# Side-chain replacements in a nanobody against a dinitrogenase iron-molybdenum cofactor biosynthesis protein

The target is the dinitrogenase iron-molybdenum cofactor biosynthesis protein of *Clostridium carboxidivorans*.

Target sequence: MLLAYSKYILYIKECLNIEFFMKLQFEFGGEFMNYKVAFVSNDGKNVNENFETSRKLFIFEIKENIAEYLETRESDLCFEERGHNEKHMKTLLNLISDCKAIFVKNIGYMALVFLKFNGIKAFETDYSISDVIEGILSSSFEI

Starting nanobody, numbered sequentially along the chain: DVQLQASGGGSVQAGGSLRLSCVASQNISSFVFMGWYRQVPGSQRERVALISKRRINYAGSVEGRFTISRDNAKNSIYLQMNNLKPEDSAVYYCRAFDGGPYWGQGTQVTVSS

The predicted pose of the binder on its target:
């Protein structure tokens, strides 16, 4: 009985996760050129920070069916420029202007629109960086 | 901090084989990737091979001759280098990413004609 419920729970999780990974396949599927993605994280392991208050962005390049860490970019804004400050938003955009996508825990509607106008797709998630990368690469590999 | 210890370098004649090893100081099952890079004096480090949970990538110049592998139980990756050429001579570095990037100490590979 416990094993049967565990299998059912895992199946439900996989079905619920399909929507996020289908979005990854839609955005990254069929892409054969090299591109960069950014992860907003305070520990370099999980997507766990909000876009508007982010300090560290981990940059990976997707190429040849593998992801390679390039660098960590840091916001240099002082504490008095918190929140929806236009200067903070422009600073964050400049830090990721070469990226195809950014992965964040949460992002406000205004920031989302701002990124879209600049050709950057934002994804909200609490998955690990490793799991998101696997999802990106699986969508590219299967095409 | 992750410590990476590379070993297995040495001198061989062209056509020979070598096997490099890289041991991590902690469990590698959660690492985003590990891999091998190499550097010739006066040049930048170049990617040789990368391995992640389910995927492997090789530089074109080594594909078919080199094989990367991973042993989670020993917290290690390996690079089997076959049919070595003089242009494979370089210092080989192990690299990993887990919360941040890490480099091991280099191990010299020298292939003579």
């Amino acid at each position: 009985m416990l094993l049967a419920y565990s299998k059912y729970i895992l199946y439900i999780k996989e079905c619920l996760n399909i929507e996020f990974f289908m979005k990854l396949q839609f955005e990254f599927g069929g892409e054969f050129m090299n591109y960069k993605v950014a992860f907003v994280s305070n520990d370099g392991k999980n997507v766990n920070e909000n876009f508007e208050t982010s300090r560290k962005l981990f940059i990976f390049e997707i190429k040849e069916n593998i992801a390679e860490y390039l660098e960590t970019r840091e916001s240099d804004l002082c504490f008095e420029e918190r929140g929806h400050n236009e200067k903070h938003m422009k600073t964050l955009l400049n830090l990721i202007s070469d990226c195809k996508a950014i992965f964040v825990k949460n992002i406000g509607y205004m920031a989302l629109v701002f990124l879209k106008f600049n050709g950057i797709k934002a994804f909200e998630t609490d998955y690990s960086i490793s799991d998101v990368i696997e999802g990106i690469l699986s969508s590219s590999f299967e095409i | 901090d992750v410590q990476l210890q590379a070993s297995g370098g040495g001198s061989v004649q062209a056509g020979g084989s070598l096997r490099l090893s890289c041991v991590a100081s902690q469990n590698i099952s959660s690492f985003v990737f590990m891999g091998w890079y190499r550097q010739v004096p006066g040049s930048q480090r170049e990617r040789v091979a990368l391995i992640s949970k389910r995927r492997i990538n090789y530089a074109g110049s080594v594909e078919g001759r080199f094989t990367i592998s991973r042993d989670n139980a020993k917290n290690s990756i390996y690079l089997q280098m076959n049919n070595l050429k003089p242009e494979d001579s370089a210092v080989y570095y192990c690299r990993a990413f887990d919360g941040g990037p890490y480099w091991g100490q280099g191990t010299q590979v020298t292939v003579s004609s």

All structures and binding outcomes described here come from computation, and none from measurement.

## Round 1: arginine 95 to threonine

Changing arginine 95 to threonine in CDR3 has an unfavorable predicted effect on binding. Arg95 only grazes target Glu68 and Tyr69, and threonine makes no lasting contact. The binder's Gly99 gains a backbone hydrogen bond with target Gly44, but its Arg54 loses packing against target Glu134 and its Arg55 loses a hydrogen bond to target Asn65. The cost may therefore be indirect. The starting design remains the running best.

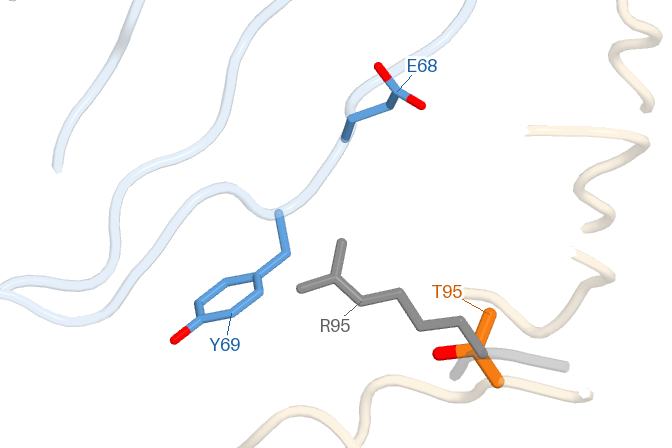
Arginine 95 to threonine beside target Glu68 and Tyr69, with the old side chain gray, the new one orange and target residues blue. Here and below, any dashes link polar atoms that lie close in one sampled model; only those that persist from model to model count as bonds in the text.

## Round 2: phenylalanine 33 to isoleucine, arginine 55 to lysine, phenylalanine 97 to isoleucine, glycine 99 to tyrosine

In this variant, the predicted interaction is greatly weakened, and no reliable pose emerges. In the running best, Phe33 (CDR1) and Phe97 (CDR3) both rest on target Tyr69, and Phe97 also meets Phe58 and Phe60. Arg55 (CDR2) hydrogen-bonds to target Asn65, Ser138 and the Leu137 backbone. Losing flat rings from an aromatic cluster could be costly, but the replacements cannot be judged separately, and all are dropped.

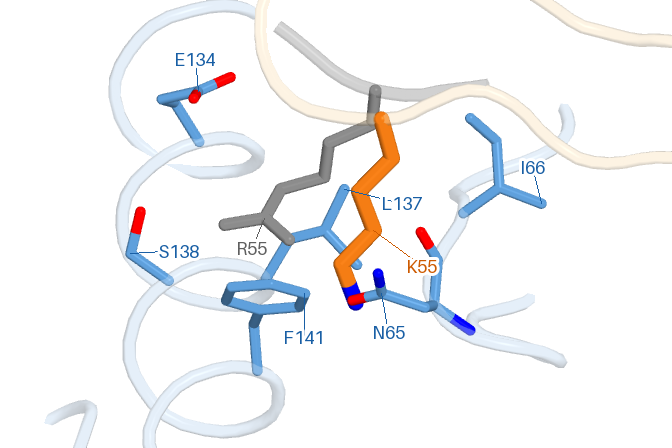
Arginine 55 to lysine, overlaid on the earlier pose, near target Asn65, Glu134, Leu137 and Ser138.

## Round 3: phenylalanine 33 to histidine, leucine 50 to methionine, arginine 55 to leucine, phenylalanine 97 to leucine

For predicted binding, this combination is strongly detrimental and is discarded. The complex cannot be placed with confidence. Both phenylalanines are altered again, as is Leu50 of CDR2, which lies against target Ile66 and Glu68. Leucine at 55 also lacks the side-chain donors that arginine uses for hydrogen bonding.

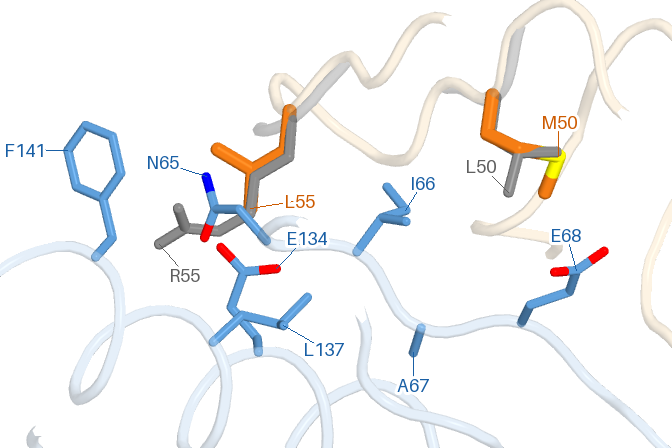
Arginine 55 to leucine and leucine 50 to methionine, overlaid on the earlier pose, near target Ile66, Glu68 and Leu137.

## Round 4: serine 52 to threonine, arginine 54 to glutamine, phenylalanine 97 to asparagine, aspartate 98 to glycine

This variant probably binds far worse, according to the prediction, and has no dependable pose. In CDR2, Ser52 has no stable contact to lose, whereas Arg54 leans on target Glu134. In CDR3, the replacements remove the Phe97 ring and the salt bridge from Asp98 to target Lys45. These losses may compound, and the starting design stands.

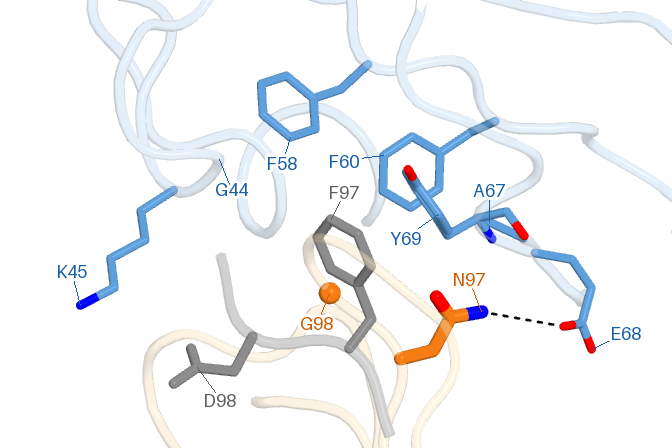
Phenylalanine 97 to asparagine and aspartate 98 to glycine, with target Lys45, Phe58, Phe60 and Tyr69.

## Round 5: phenylalanine 97 to tyrosine

As a result of changing phenylalanine 97 to tyrosine, predicted affinity increases. The ring still packs against target Phe60 and Tyr69, though no longer Phe58, and the residue now hydrogen-bonds to the backbone of target Gly44. The added hydroxyl plausibly anchors the ring to this loop. The gain comes even though binder Val32 loses contact with target Phe60 and binder Arg55 loses its hydrogen bond to target Asn65. This variant becomes the running best.

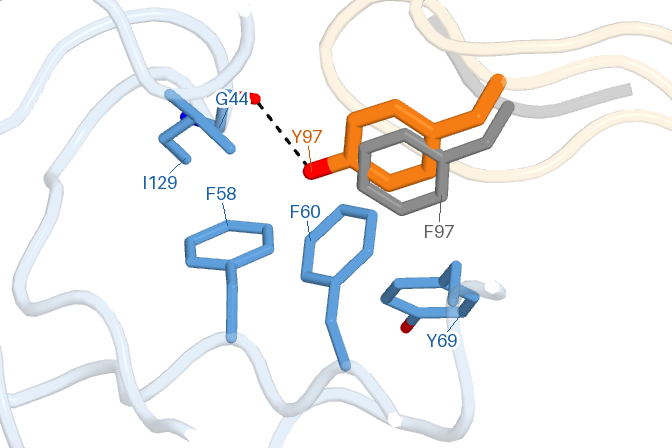
Phenylalanine 97 to tyrosine among target Gly44, Phe58, Phe60 and Tyr69.

## Round 6: phenylalanine 33 to tyrosine, arginine 55 to lysine, glycine 99 to tryptophan, proline 101 to tyrosine

The predicted effect of this set is highly unfavorable for binding, and the pose is uncertain. In the running best, Arg55 forms a salt bridge with target Glu134 and a hydrogen bond to Ser138, a combination lysine may struggle to reproduce. Phe33 and Pro101 (CDR3) touch target Tyr69, while Gly99 skims the target's Asp43–Lys45 loop, where tryptophan may not fit. No single cause is isolated, and nothing is kept.

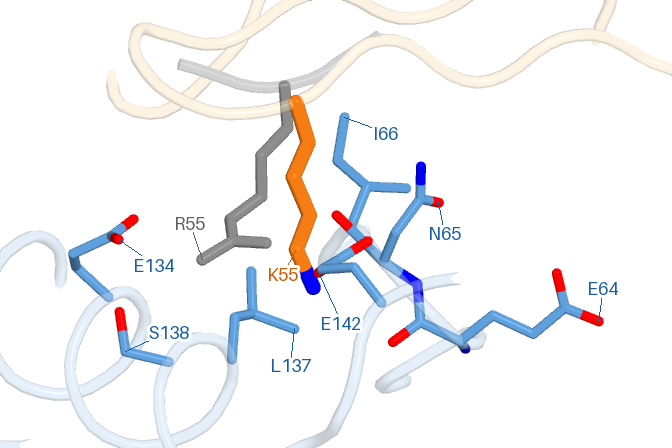
Arginine 55 to lysine, overlaid on the earlier pose, beside target Glu134, Leu137 and Ser138.

## Round 7: isoleucine 51 to alanine

In the isoleucine 51 to alanine variant, the modelled interaction is weakened. This CDR2 residue loses only a marginal contact with target Ile66, and binder Arg47 even gains a salt bridge with target Glu64. The contacts do not explain the result, although isoleucine may help support the loop's shape. Ile51 stays.

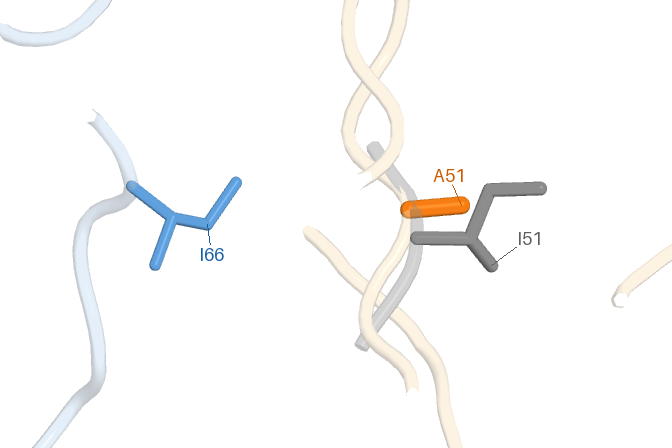
Isoleucine 51 to alanine next to target Ile66.

## Round 8: arginine 54 to asparagine, arginine 55 to serine, glycine 99 to tryptophan, proline 101 to alanine

For binding, these replacements are predicted to be severely detrimental, and no trustworthy pose is found. Both arginines form salt bridges with target Glu134 in the running best, which short, neutral side chains cannot do. The changes at 99 and 101 may also disturb CDR3. The running best is unchanged.

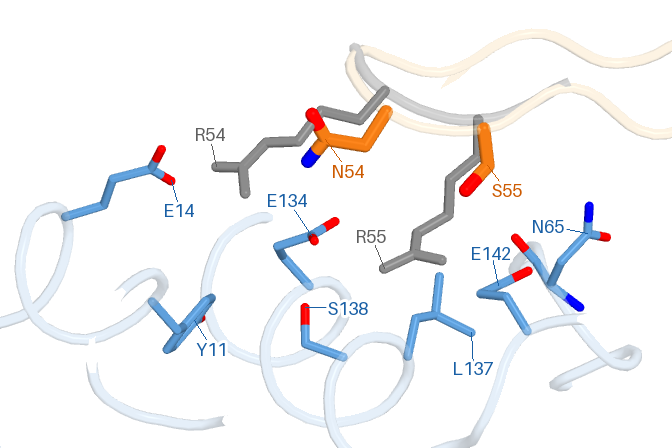
Arginine 55 to serine and arginine 54 to asparagine, overlaid on the earlier pose, near target Glu134, Leu137 and Ser138.

## Round 9: valine 32 to isoleucine, phenylalanine 33 to tyrosine, arginine 95 to glycine, aspartate 98 to tyrosine

The prediction is that this variant probably binds better, and it becomes the running best. In CDR1, Val32 touches only target Ser130, whereas the longer Ile32 also reaches the hydrophobic Phe60, Ile129 and Ile133. Tyr33 retains the packing against target Glu68 and Tyr69 and adds a hydrogen bond to the Tyr69 backbone.

In CDR3, Gly95 gives up the arginine's bond to that same backbone, along with the salt bridge to target Glu68 that Arg95 forms in the previous running best. Tyr98 packs against target Lys45 in place of the aspartate's salt bridge. Better packing may outweigh the lost charge pairs, but the credit belongs to the set as a whole.

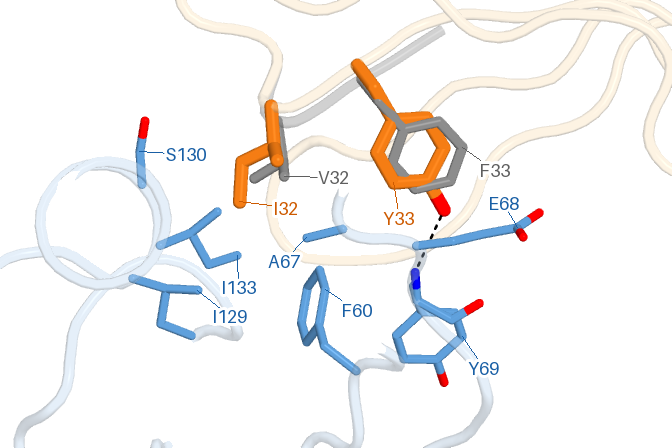
Phenylalanine 33 to tyrosine and valine 32 to isoleucine, with target Phe60, Glu68, Tyr69, Ile129, Ser130 and Ile133.

## Round 10: asparagine 57 to histidine

With asparagine 57 changed to histidine in CDR2, predicted affinity holds. Histidine keeps the packing against target Ile66 and adds packing and a hydrogen bond with Glu64. The extra contacts bring no evident benefit, so Asn57 is retained.

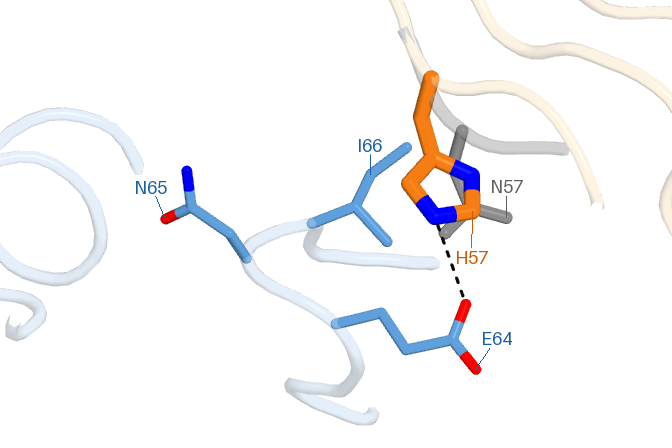
Asparagine 57 to histidine beside target Glu64, Asn65 and Ile66.

## Round 11: arginine 55 to tryptophan, isoleucine 56 to tyrosine, tyrosine 97 to tryptophan, glycine 99 to asparagine

The computed effect on binding is very unfavorable, and the binder has no well-defined placement. Tryptophan cannot supply the charge that Arg55 presents to target Glu134, and at 97 it lacks the hydroxyl that presumably reaches target Gly44. Ile56 (CDR2) and Gly99 have little contact to lose, though their replacements might crowd the loops. The set is dropped.

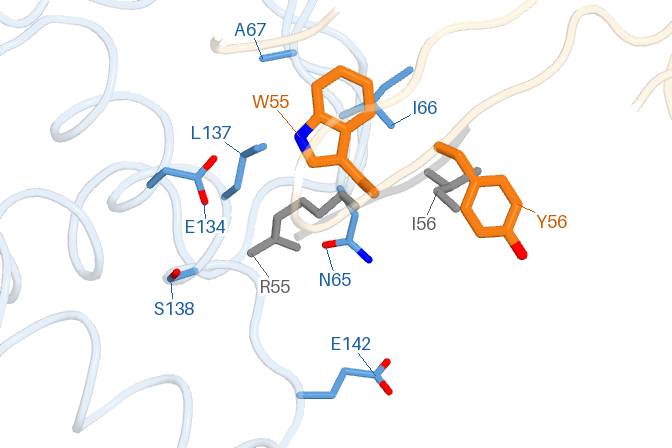
Arginine 55 to tryptophan and isoleucine 56 to tyrosine, with target Asn65, Ile66, Glu134 and Leu137.

## Round 12: isoleucine 56 to valine

In the isoleucine 56 to valine variant, the predicted interaction is preserved. Neither side chain makes a persistent contact with the target, which probably explains why removing one carbon matters so little. The running best keeps Ile56.

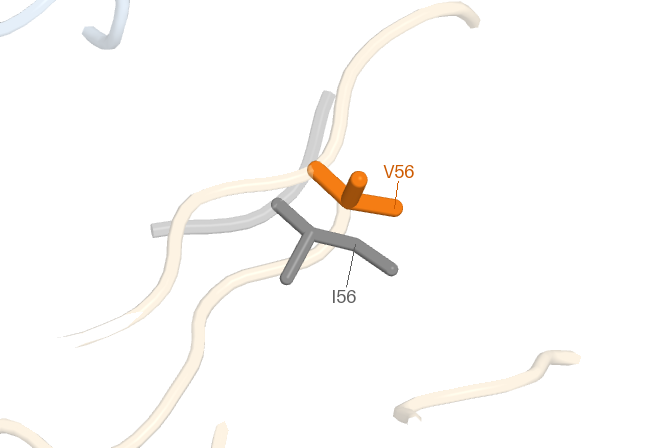
Isoleucine 56 to valine, with no target residue near enough to be drawn.

## Round 13: tyrosine 33 to tryptophan

For predicted binding, tyrosine 33 to tryptophan is highly detrimental. Tyrosine's packing against target Glu68 and Tyr69 and its hydrogen bond to the Tyr69 backbone give way to glancing contacts with Phe60, Ala67 and Tyr69. Binder Arg47 and Leu50 also lose their interactions with target Glu68, and binder Arg55 no longer packs against target Asn65. The larger ring seems to fit poorly and unsettle its neighbors, so Tyr33 stays.

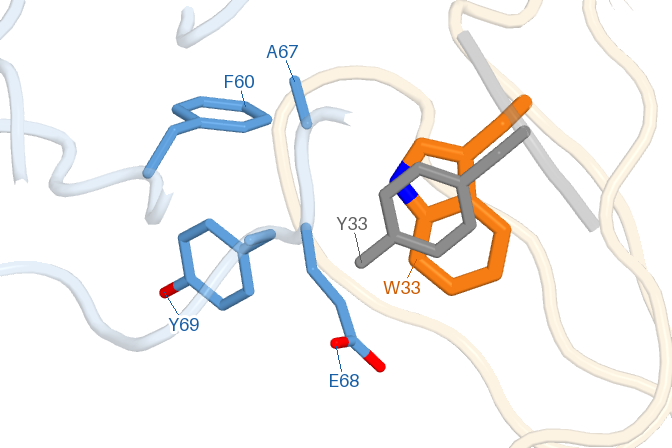
Tyrosine 33 to tryptophan against target Phe60, Ala67, Glu68 and Tyr69.

## Round 14: isoleucine 32 to phenylalanine, isoleucine 56 to leucine, glycine 99 to leucine, proline 101 to valine

This variant is modelled as probably binding much worse and is not kept. Phe32 retains target Phe60, Ser130 and Ile133 but misses Ile129. Leu56 brushes target Asn65, Leu99 packs against Lys45, and Val101 keeps the proline's contact with Tyr69. Although binder Arg47 gains target Ile66, binder Tyr33, Leu50 and Arg55 lose packing against target Tyr69, Ile66 and Asn65, respectively. Added bulk may be prying established contacts apart.

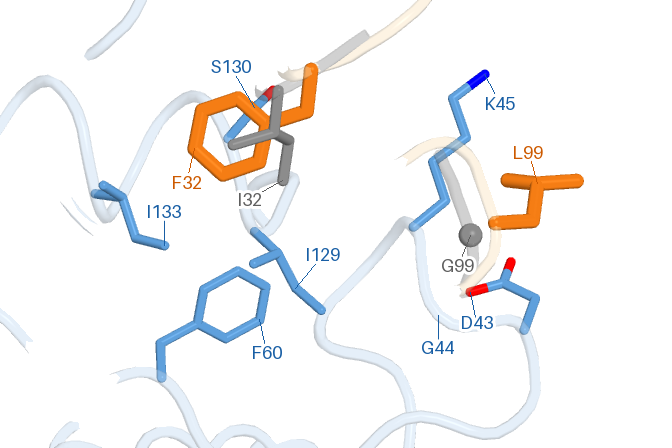
Isoleucine 32 to phenylalanine and glycine 99 to leucine, with target Lys45, Phe60, Ile129 and Ile133.

## Round 15: arginine 55 to tyrosine, isoleucine 56 to serine, tyrosine 97 to valine, proline 101 to isoleucine

As a result of these replacements, predicted affinity decreases sharply, and the pose moves. Tyr55 keeps none of the arginine's contacts, and Ser56 makes none. Val97 and Ile101 touch target Tyr69, but position 97 loses Gly44 and Phe60. Binder Ile32 and Leu50 also part from target Ile133 and Glu68, respectively. A new hydrogen bond from binder Tyr98 to target Lys45 apparently cannot compensate, and the running best stands.

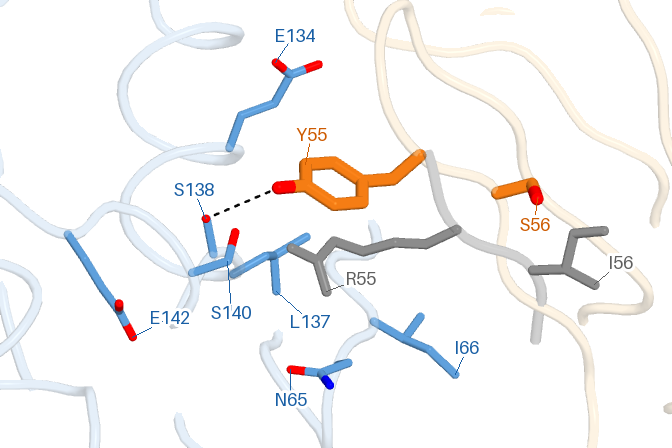
Arginine 55 to tyrosine and isoleucine 56 to serine, near target Asn65, Glu134, Leu137 and Ser138.

## Round 16: isoleucine 32 to leucine, tyrosine 33 to leucine, tyrosine 98 to arginine, glycine 99 to arginine

The expected effect is strongly unfavorable for binding, with no credible pose. The leucines alter the side chain that fits against target Phe60 and Ile133 and remove the tyrosine that bonds to Tyr69. The arginines would bring positive charge close to target Lys45, possibly causing repulsion. None is carried forward.

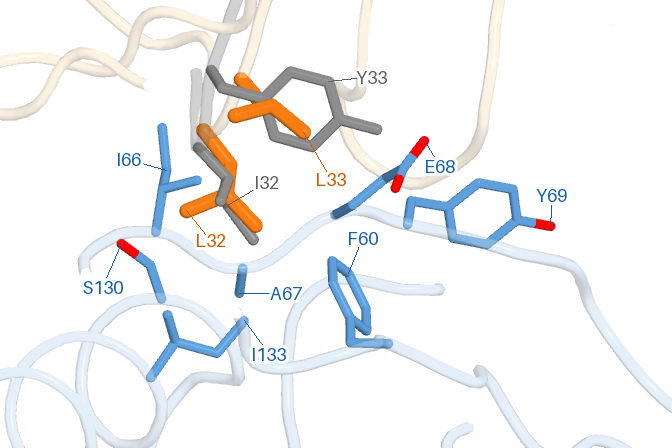
Isoleucine 32 to leucine and tyrosine 33 to leucine, with target Phe60, Glu68, Tyr69 and Ile133.

## Round 17: tyrosine 33 to tryptophan, arginine 54 to threonine, tyrosine 97 to leucine, tyrosine 98 to lysine

In this variant, the computed interaction is severely weakened, and the pose is unresolved. Trp33 is already costly alone. In addition, Thr54 cannot form a salt bridge with target Glu134, Leu97 has no hydroxyl for target Gly44, and Lys98 would face the like charge of target Lys45. The set is discarded.

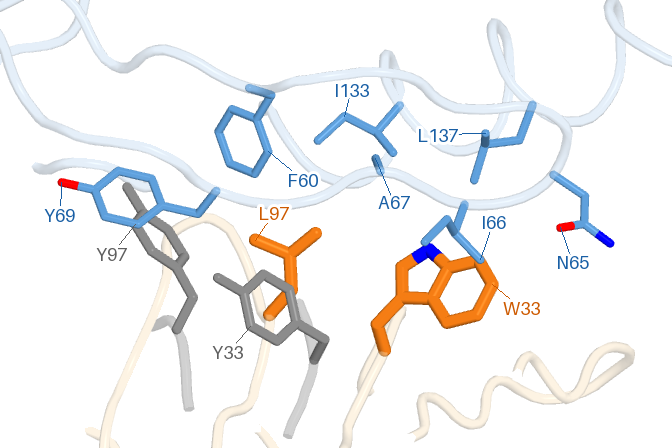
Tyrosine 33 to tryptophan and tyrosine 97 to leucine, with target Phe60, Ala67 and Tyr69.

## The final design

The best design overall comes from round 9 and carries Ile32, Tyr33, Gly95, Tyr97 and Tyr98. It is predicted to bind far better than the starting nanobody, with a confidently modelled interface.

Final sequence: DVQLQASGGGSVQAGGSLRLSCVASQNISSFIYMGWYRQVPGSQRERVALISKRRINYAGSVEGRFTISRDNAKNSIYLQMNNLKPEDSAVYYCGAYYGGPYWGQGTQVTVSS

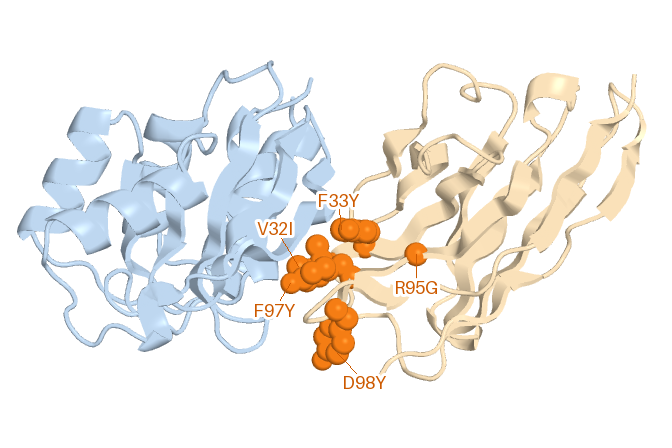
The whole final complex, with the target pale blue, the binder pale orange and side chains that differ from the start as orange spheres.

## What the target wants from a binder

The predictions favor tyrosines at binder positions 33 and 97, each packing against target Tyr69 and hydrogen-bonding to the target backbone, at Tyr69 and Gly44 respectively. Single replacements support both: tyrosine outperforms phenylalanine at 97 and tryptophan at 33. Isoleucine at 32 suits the patch around target Phe60, Ile129 and Ile133, although its benefit is seen only together with Tyr33, Gly95 and Tyr98.

The modelled interface also pairs target Glu134 with binder Arg54 and Arg55, the latter reaching target Leu137 and Ser138 as well. Target Glu68 is held by framework Tyr37 and Arg47 and by CDR2 Leu50, while binder Pro101 rests on target Tyr69. Positions 56 and 57 tolerate valine and histidine, respectively, without predicted gain.

The predictions argue directly against tryptophan at 33, alanine at 51 and, in the starting design, threonine at 95. Every variant that replaces Arg54, Arg55 or Pro101, enlarges Gly99, puts a positive charge at 98, or has anything but phenylalanine or tyrosine at 97 also fares far worse. Those changes are only tried in combination, so they call for caution without establishing any individual penalty.